# Shaping a minibinder for a dynein light chain

The target is a dynein light chain from Ascaridoidea roundworms. Its binding site combines a strand, which offers backbone hydrogen bonds, with adjoining loops and a helix bearing hydrophobic side chains.

Target sequence: MSGLSSEVTLSRQPRITLRNVEMNFEQALFAQAVAKEQIIAGNTNEKAIANALKSRFDERYGRCWQCIVGSSFGSFVTHSNNHFIYFYIDDFAVLLYKSA

The starting minibinder, 72 residues long: MIPLAIKVGGKVAARVSVDEEEGIVYLYSLNPRVNATRGEDVEKLGSSMIKVRGKSAEEALEKAREIVEAAQ

Modelled complex:
Amino acid sequence: MSGLSSEVTLSRQPRITLRNVEMNFEQALFAQAVAKEQIIAGNTNEKAIANALKSRFDERYGRCWQCIVGSSFGSFVTHSNNHFIYFYIDDFAVLLYKSA
Amino acid sequence: MIPLAIKVGGKVAARVSVDEEEGIVYLYSLNPRVNATRGEDVEKLGSSMIKVRGKSAEEALEKAREIVEAAQ
Repeated sequence: MSGLSSEVTLSRQPRITLRNVEMNFEQALFAQAVAKEQIIAGNTNEKAIANALKSRFDERYGRCWQCIVGSSFGSFVTHSNNHFIYFYIDDFAVLLYKSA
Repeated sequence: MIPLAIKVGGKVAARVSVDEEEGIVYLYSLNPRVNATRGEDVEKLGSSMIKVRGKSAEEALEKAREIVEAAQ
């Protein structure tokens, strides 16, 4: 008889794939950390994830961050220098950048 | 992923993030010689970041260290 664990509530370990990074290392790590927090918490709402990223970045680094989260989208944006990251977390593509 | 630093001569020369499952190192450096590195297992992700692939995380880290050391 296979064992049963009533205490096992495993958070999924999300996988990050960096695609385009024009951002200092600390900010890039923070973007990934916030996205991971959302996925580990079970959030699958793309707008909610985008709002969390934008809000956390505005709070920490100052206003005018934009964030798009989705499984399939094209984009072409203008961003302030060194304030742009595009990555996947699991199947979500995340675009995060600072407007001028 | 746990961020690490690559040191040369006691100084931080680059920062890395490791994807142990995929055997990938994301290598961050402001040194243009590091970022100009090209190869079958190297992909440019931006002005200051390249992606280095190995058969394992350990191999990818070794390649990343070699890239950084060669650029000094």

Each round ranks a variant against the best design so far, and every replacement is made in the binder. All structures and outcomes here are computed predictions rather than measurements.

## Round 1

Q: How does E22R rate as a change to binding?

A: Beneficial, most likely. The binder's loop glutamate forms a salt bridge with target R15. Arginine puts a like charge there instead, but keeps touching R15 and hydrogen-bonds to target T17 and the I16 backbone. These bonds seem to outweigh the repulsion and the losses elsewhere: binder D19's salt bridge to target R15, and binder P3's contact with target F25 and L29. E22R carries forward.

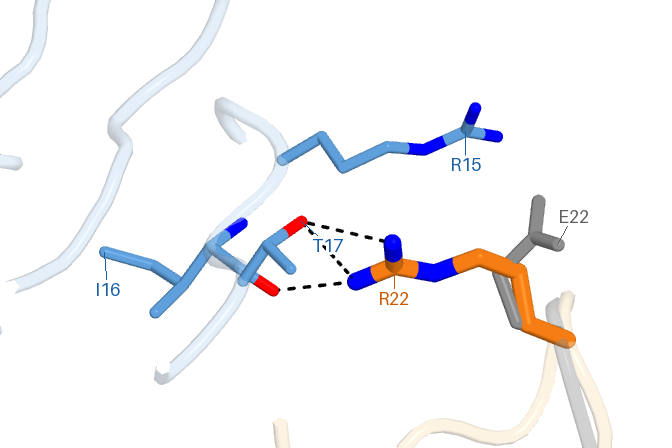
E22R beside target R15, I16 and T17, with the old side chain gray, the new one orange and target residues blue. In every panel, a dashed line is a polar contact in that particular model; only those that persist from model to model count as bonds in the text.

## Round 2

Q: Does the binder bind better with R22F and M49W?

A: Yes, the prediction is better. Phenylalanine rests against target R15, giving up arginine's hydrogen bonds but removing the repulsion. On the binder's fifth strand, tryptophan keeps methionine's contacts with target L18 and V21, reaches F25 and A28, and hydrogen-bonds to the M23 backbone. Binder P3 regains target F25, while binder E21 loses a salt bridge to target R15. The larger ring plausibly covers more hydrophobic surface, though this round cannot divide the credit. Both replacements carry forward.

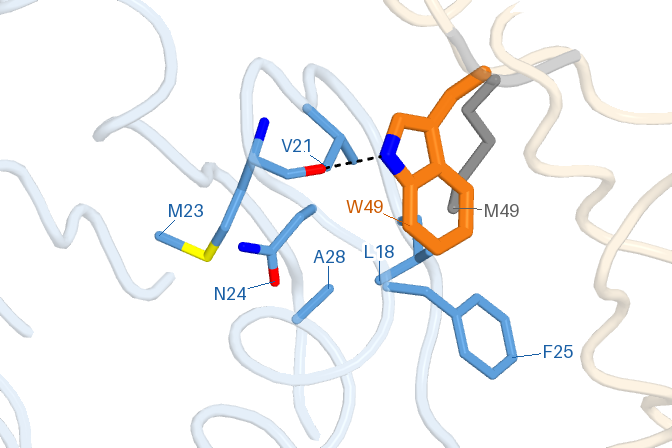
M49W among target L18, V21, M23, N24, F25 and A28.

## Round 3

Q: In what direction, if any, does K51R move binding?

A: Predicted binding stays put. This fifth-strand lysine only grazes target T17, and arginine only grazes L18. Exchanging positive side chains at the rim seems to matter little, and K51 stays.

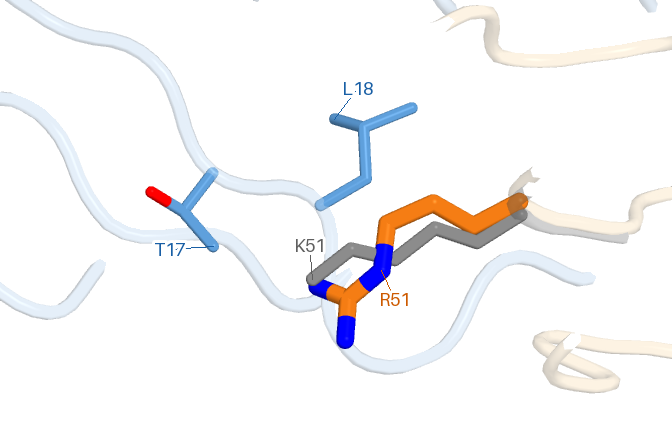
K51R near target T17 and L18.

## Round 4

Q: Is the F22D and Y26M variant affinity-enhancing, affinity-reducing or neutral?

A: Affinity-reducing, as modelled. Aspartate trades phenylalanine's packing against target R15 for a salt bridge. On the binder's third strand, methionine still meets target L18 but lacks tyrosine's hydrogen bond to its backbone. Binder M1 also loses target I16, and binder W49 loses target L18. The missing hydroxyl is one possible cause, and neither replacement is kept.

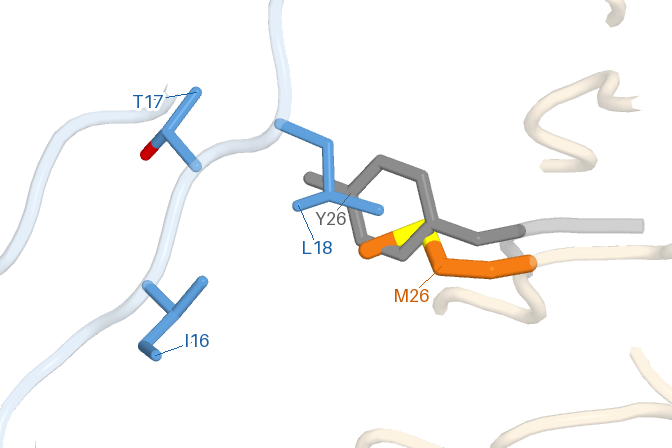
Y26M beside target I16, T17 and L18.

## Round 5

Q: Do M1V and R15S make the binder less effective?

A: Yes, it is predicted to be less effective. On the binder's first strand, methionine lies against target I16, whereas the shorter valine merely brushes K36. On its second strand, serine touches target F25 as arginine does. Either shortening could be responsible, and both are set aside.

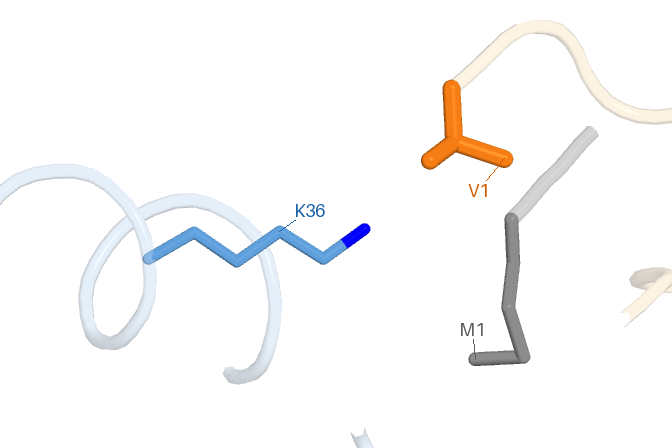
M1V near target K36, with the old binder laid onto the new pose.

## Round 6

Q: Where does R15I land relative to the best design so far?

A: Far below it in predicted binding. Arginine and isoleucine both contact target F25, so the contacts do not explain the drop. The binder keeps R15.

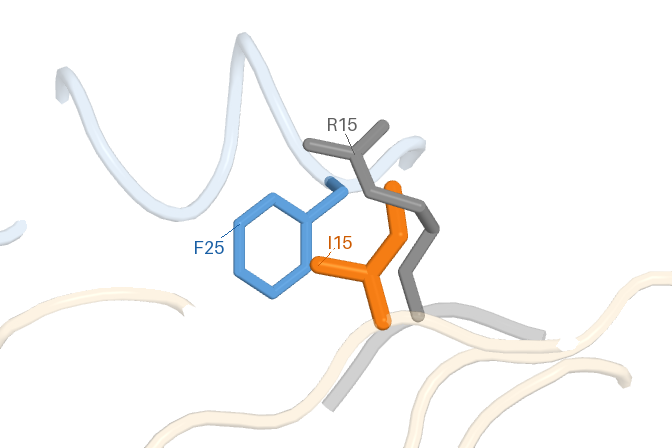
R15I beside target F25.

## Round 7

Q: How do I24W and S47A rate as a change to binding?

A: Harmful, most likely. Binder position 24, on the third strand, stays peripheral, skimming target R15 before and T17 after. In the binder's loop, alanine retains the backbone hydrogen bond to target E22 but loses the one from serine's hydroxyl. That loss may matter, though the bulky tryptophan could also contribute. Neither is kept.

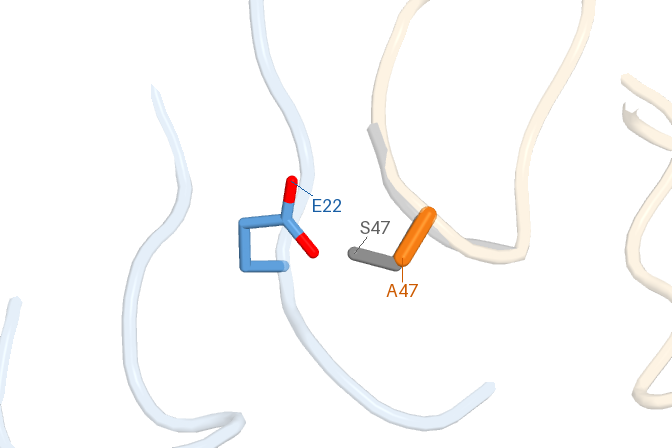
S47A beside target E22.

## Round 8

Q: Does the binder bind better with Y26I and S47H?

A: No, it is predicted to bind worse. Histidine preserves serine's hydrogen bonding to target E22 and adds packing, and binder L45 gains a backbone hydrogen bond to target N20. Isoleucine, however, touches target L18 without bonding to its backbone. As in round 4, binder M1 loses target I16 and binder W49 loses target L18. The repeated pattern suggests that removing tyrosine is costly, and the pair is dropped.

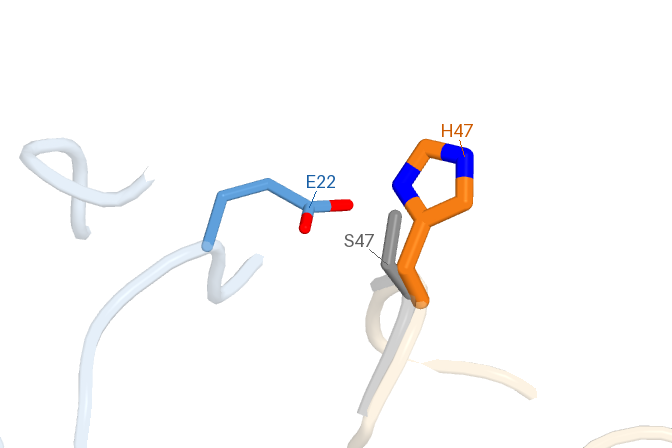
S47H beside target E22.

## Round 9

Q: Which way, if any, do R15I and S17F move binding?

A: Downward, by prediction. Isoleucine again maintains contact with target F25. Also on the binder's second strand, S17 scarcely reaches target F25 and L29, while phenylalanine nestles against both, plus L18, A28 and Q32. The decline is milder than with R15I alone, so this hydrophobic contact may partly compensate. Neither replacement is kept.

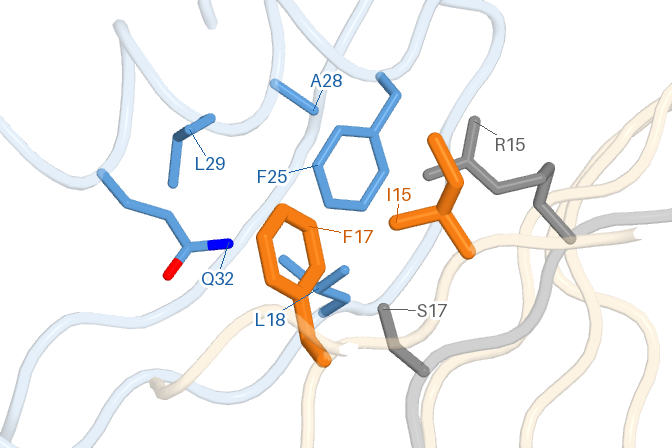
S17F and R15I with target L18, F25, A28, L29 and Q32.

## Round 10

Q: Is L45Q affinity-enhancing, affinity-reducing or neutral?

A: Strongly affinity-reducing, as modelled. Leucine on the binder's fourth strand sits against target L18 and R19, while its backbone hydrogen-bonds to that of V21. Polar glutamine keeps only the backbone bond, suggesting that strand pairing here needs support from a nonpolar side chain. L45 stays.

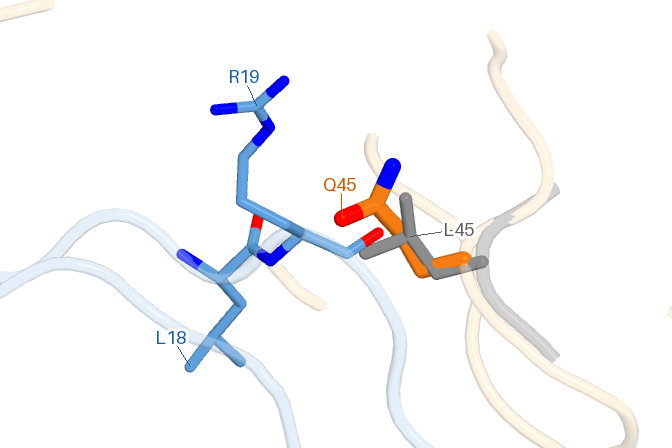
L45Q near target L18 and R19, with the old binder laid onto the new pose.

## Round 11

Q: Do R15L and G46R make the binder less effective?

A: Yes, far less effective in the prediction. Beforehand, binder R15 meets target F25, and fourth-strand G46 lightly touches target V21 and E22. The variant cannot be placed reliably on the target, so its contacts are unknown. Losing one arginine or crowding the strand with another could each hurt, and both replacements are dropped.

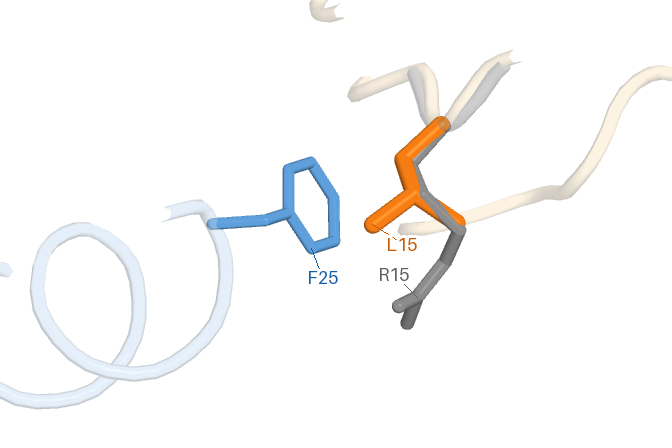
R15L near target F25, with the variant laid onto the earlier design's pose.

## Round 12

Q: Where does the R15P and F22L variant land relative to the best design so far?

A: Below it, as computed. Proline preserves contact with target F25, and leucine with target R15. Binder E21 gains a salt bridge to target R15, but binder P3 loses target F25. Proline lacks a backbone NH and may disturb its strand, although its effect is not isolated. Neither is kept.

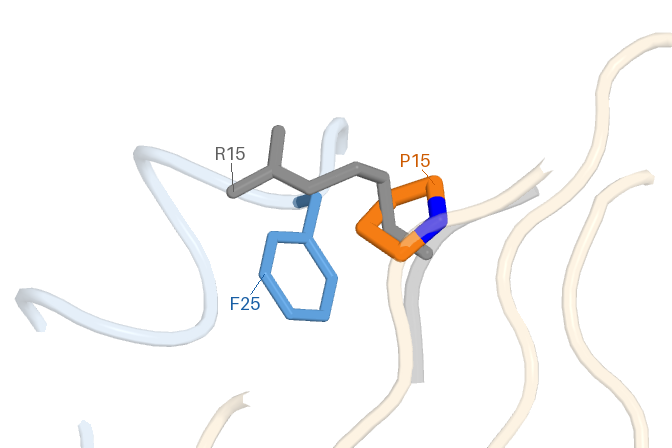
R15P beside target F25.

## Round 13

Q: How does F22D alone rate as a change to binding?

A: Neutral, most likely. A salt bridge to target R15 replaces aromatic packing, apparently an even trade, since arginine offers both a charge and a flat surface. This points to Y26M as the likelier liability in round 4. The binder keeps F22.

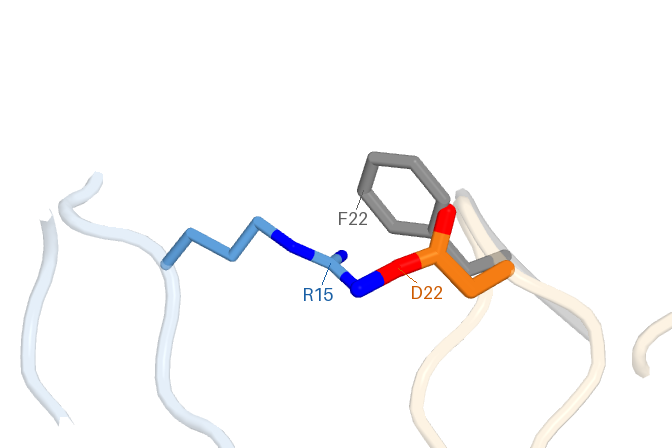
F22D beside target R15.

## Round 14

Q: Does the binder bind better with F22D and W49M?

A: No, the prediction is worse. Binder D22 and E21 both gain salt bridges to target R15. Methionine holds on to target L18 and V21 but gives up F25, A28 and the hydrogen bond to the M23 backbone. Because F22D alone is about neutral, losing tryptophan probably explains the decline. The pair is set aside.

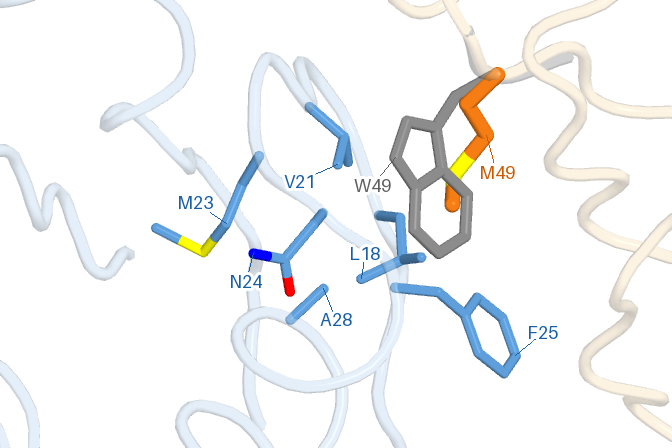
W49M among target L18, V21, M23, N24, F25 and A28.

## Round 15

Q: In what direction, if any, do S47E and W49F move binding?

A: Sharply downward, by prediction. Glutamate touches target E22 and keeps the backbone hydrogen bond, but replaces serine's side-chain bond with a like charge. Phenylalanine retains target V21, F25 and A28 but loses L18 and, lacking a ring NH, the bond to M23. Repulsion and a poorer fit may both contribute, and neither replacement is kept.

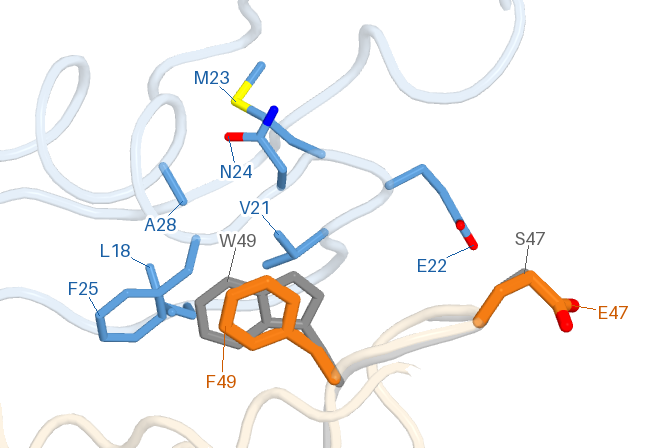
W49F and S47E with target L18, V21, E22, M23, N24, F25 and A28.

## Round 16

Q: Is S47R affinity-enhancing, affinity-reducing or neutral?

A: Neutral, as modelled. Arginine keeps the backbone hydrogen bond to target E22, exchanges serine's side-chain bond for packing and a salt bridge, and hydrogen-bonds to target N81. The cost of ordering a long, flexible side chain may cancel these gains. S47 stays.

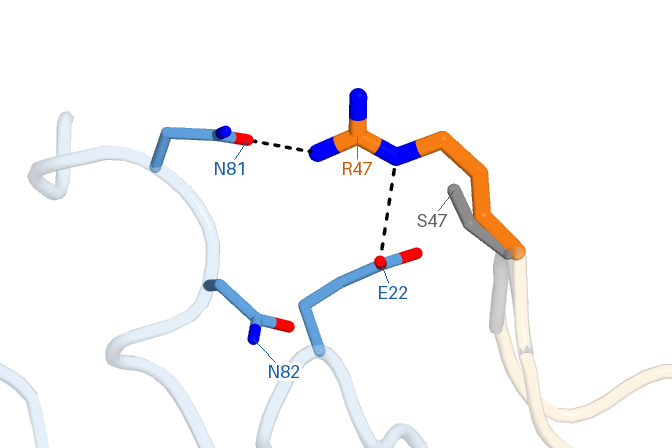
S47R with target E22, N81 and N82.

## What the target wants

The best design overall comes from round 2. It differs from the start by E22F and M49W and is predicted to bind far better, with a confidently modelled interface.

Final sequence: MIPLAIKVGGKVAARVSVDEEFGIVYLYSLNPRVNATRGEDVEKLGSSWIKVRGKSAEEALEKAREIVEAAQ

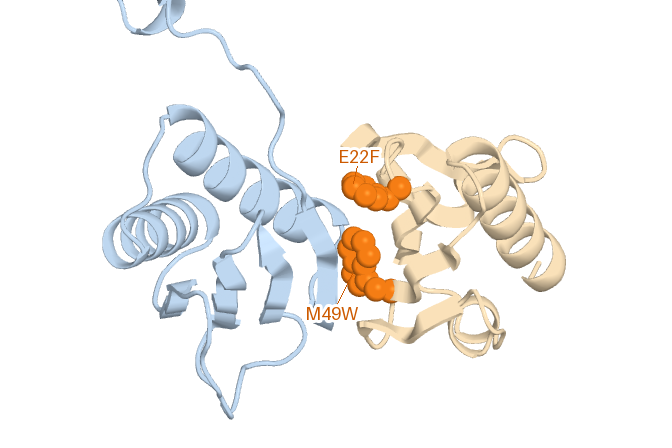
The final complex, with the target pale blue, the binder pale orange and side chains that differ from the start as orange spheres.

The predictions favor hydrophobic cover over target L18, V21, F25 and A28, combined with hydrogen bonds to the target's backbone. Binder W49 supplies both, spanning the target's strand and helix. Binder L45 adds nonpolar contact beside the strand pairing, and Y26 appears to need its hydroxyl for the backbone of target L18. Around them, binder M1 meets target I16, P3 and Y28 meet target F25, and D19 pairs with target R15.

Binder position 22 accepts either phenylalanine or aspartate opposite target R15, and position 47 accepts serine or arginine opposite target E22. Arginine is favored at binder position 15: every variant replacing it ranks lower, although only R15I is tested alone and the reason is unclear.

The predictions argue against polar glutamine at binder position 45 and a smaller side chain at 49. Less certainly, because the evidence comes from paired replacements, they also argue against removing the hydroxyl at 26 or placing a negative charge at 47.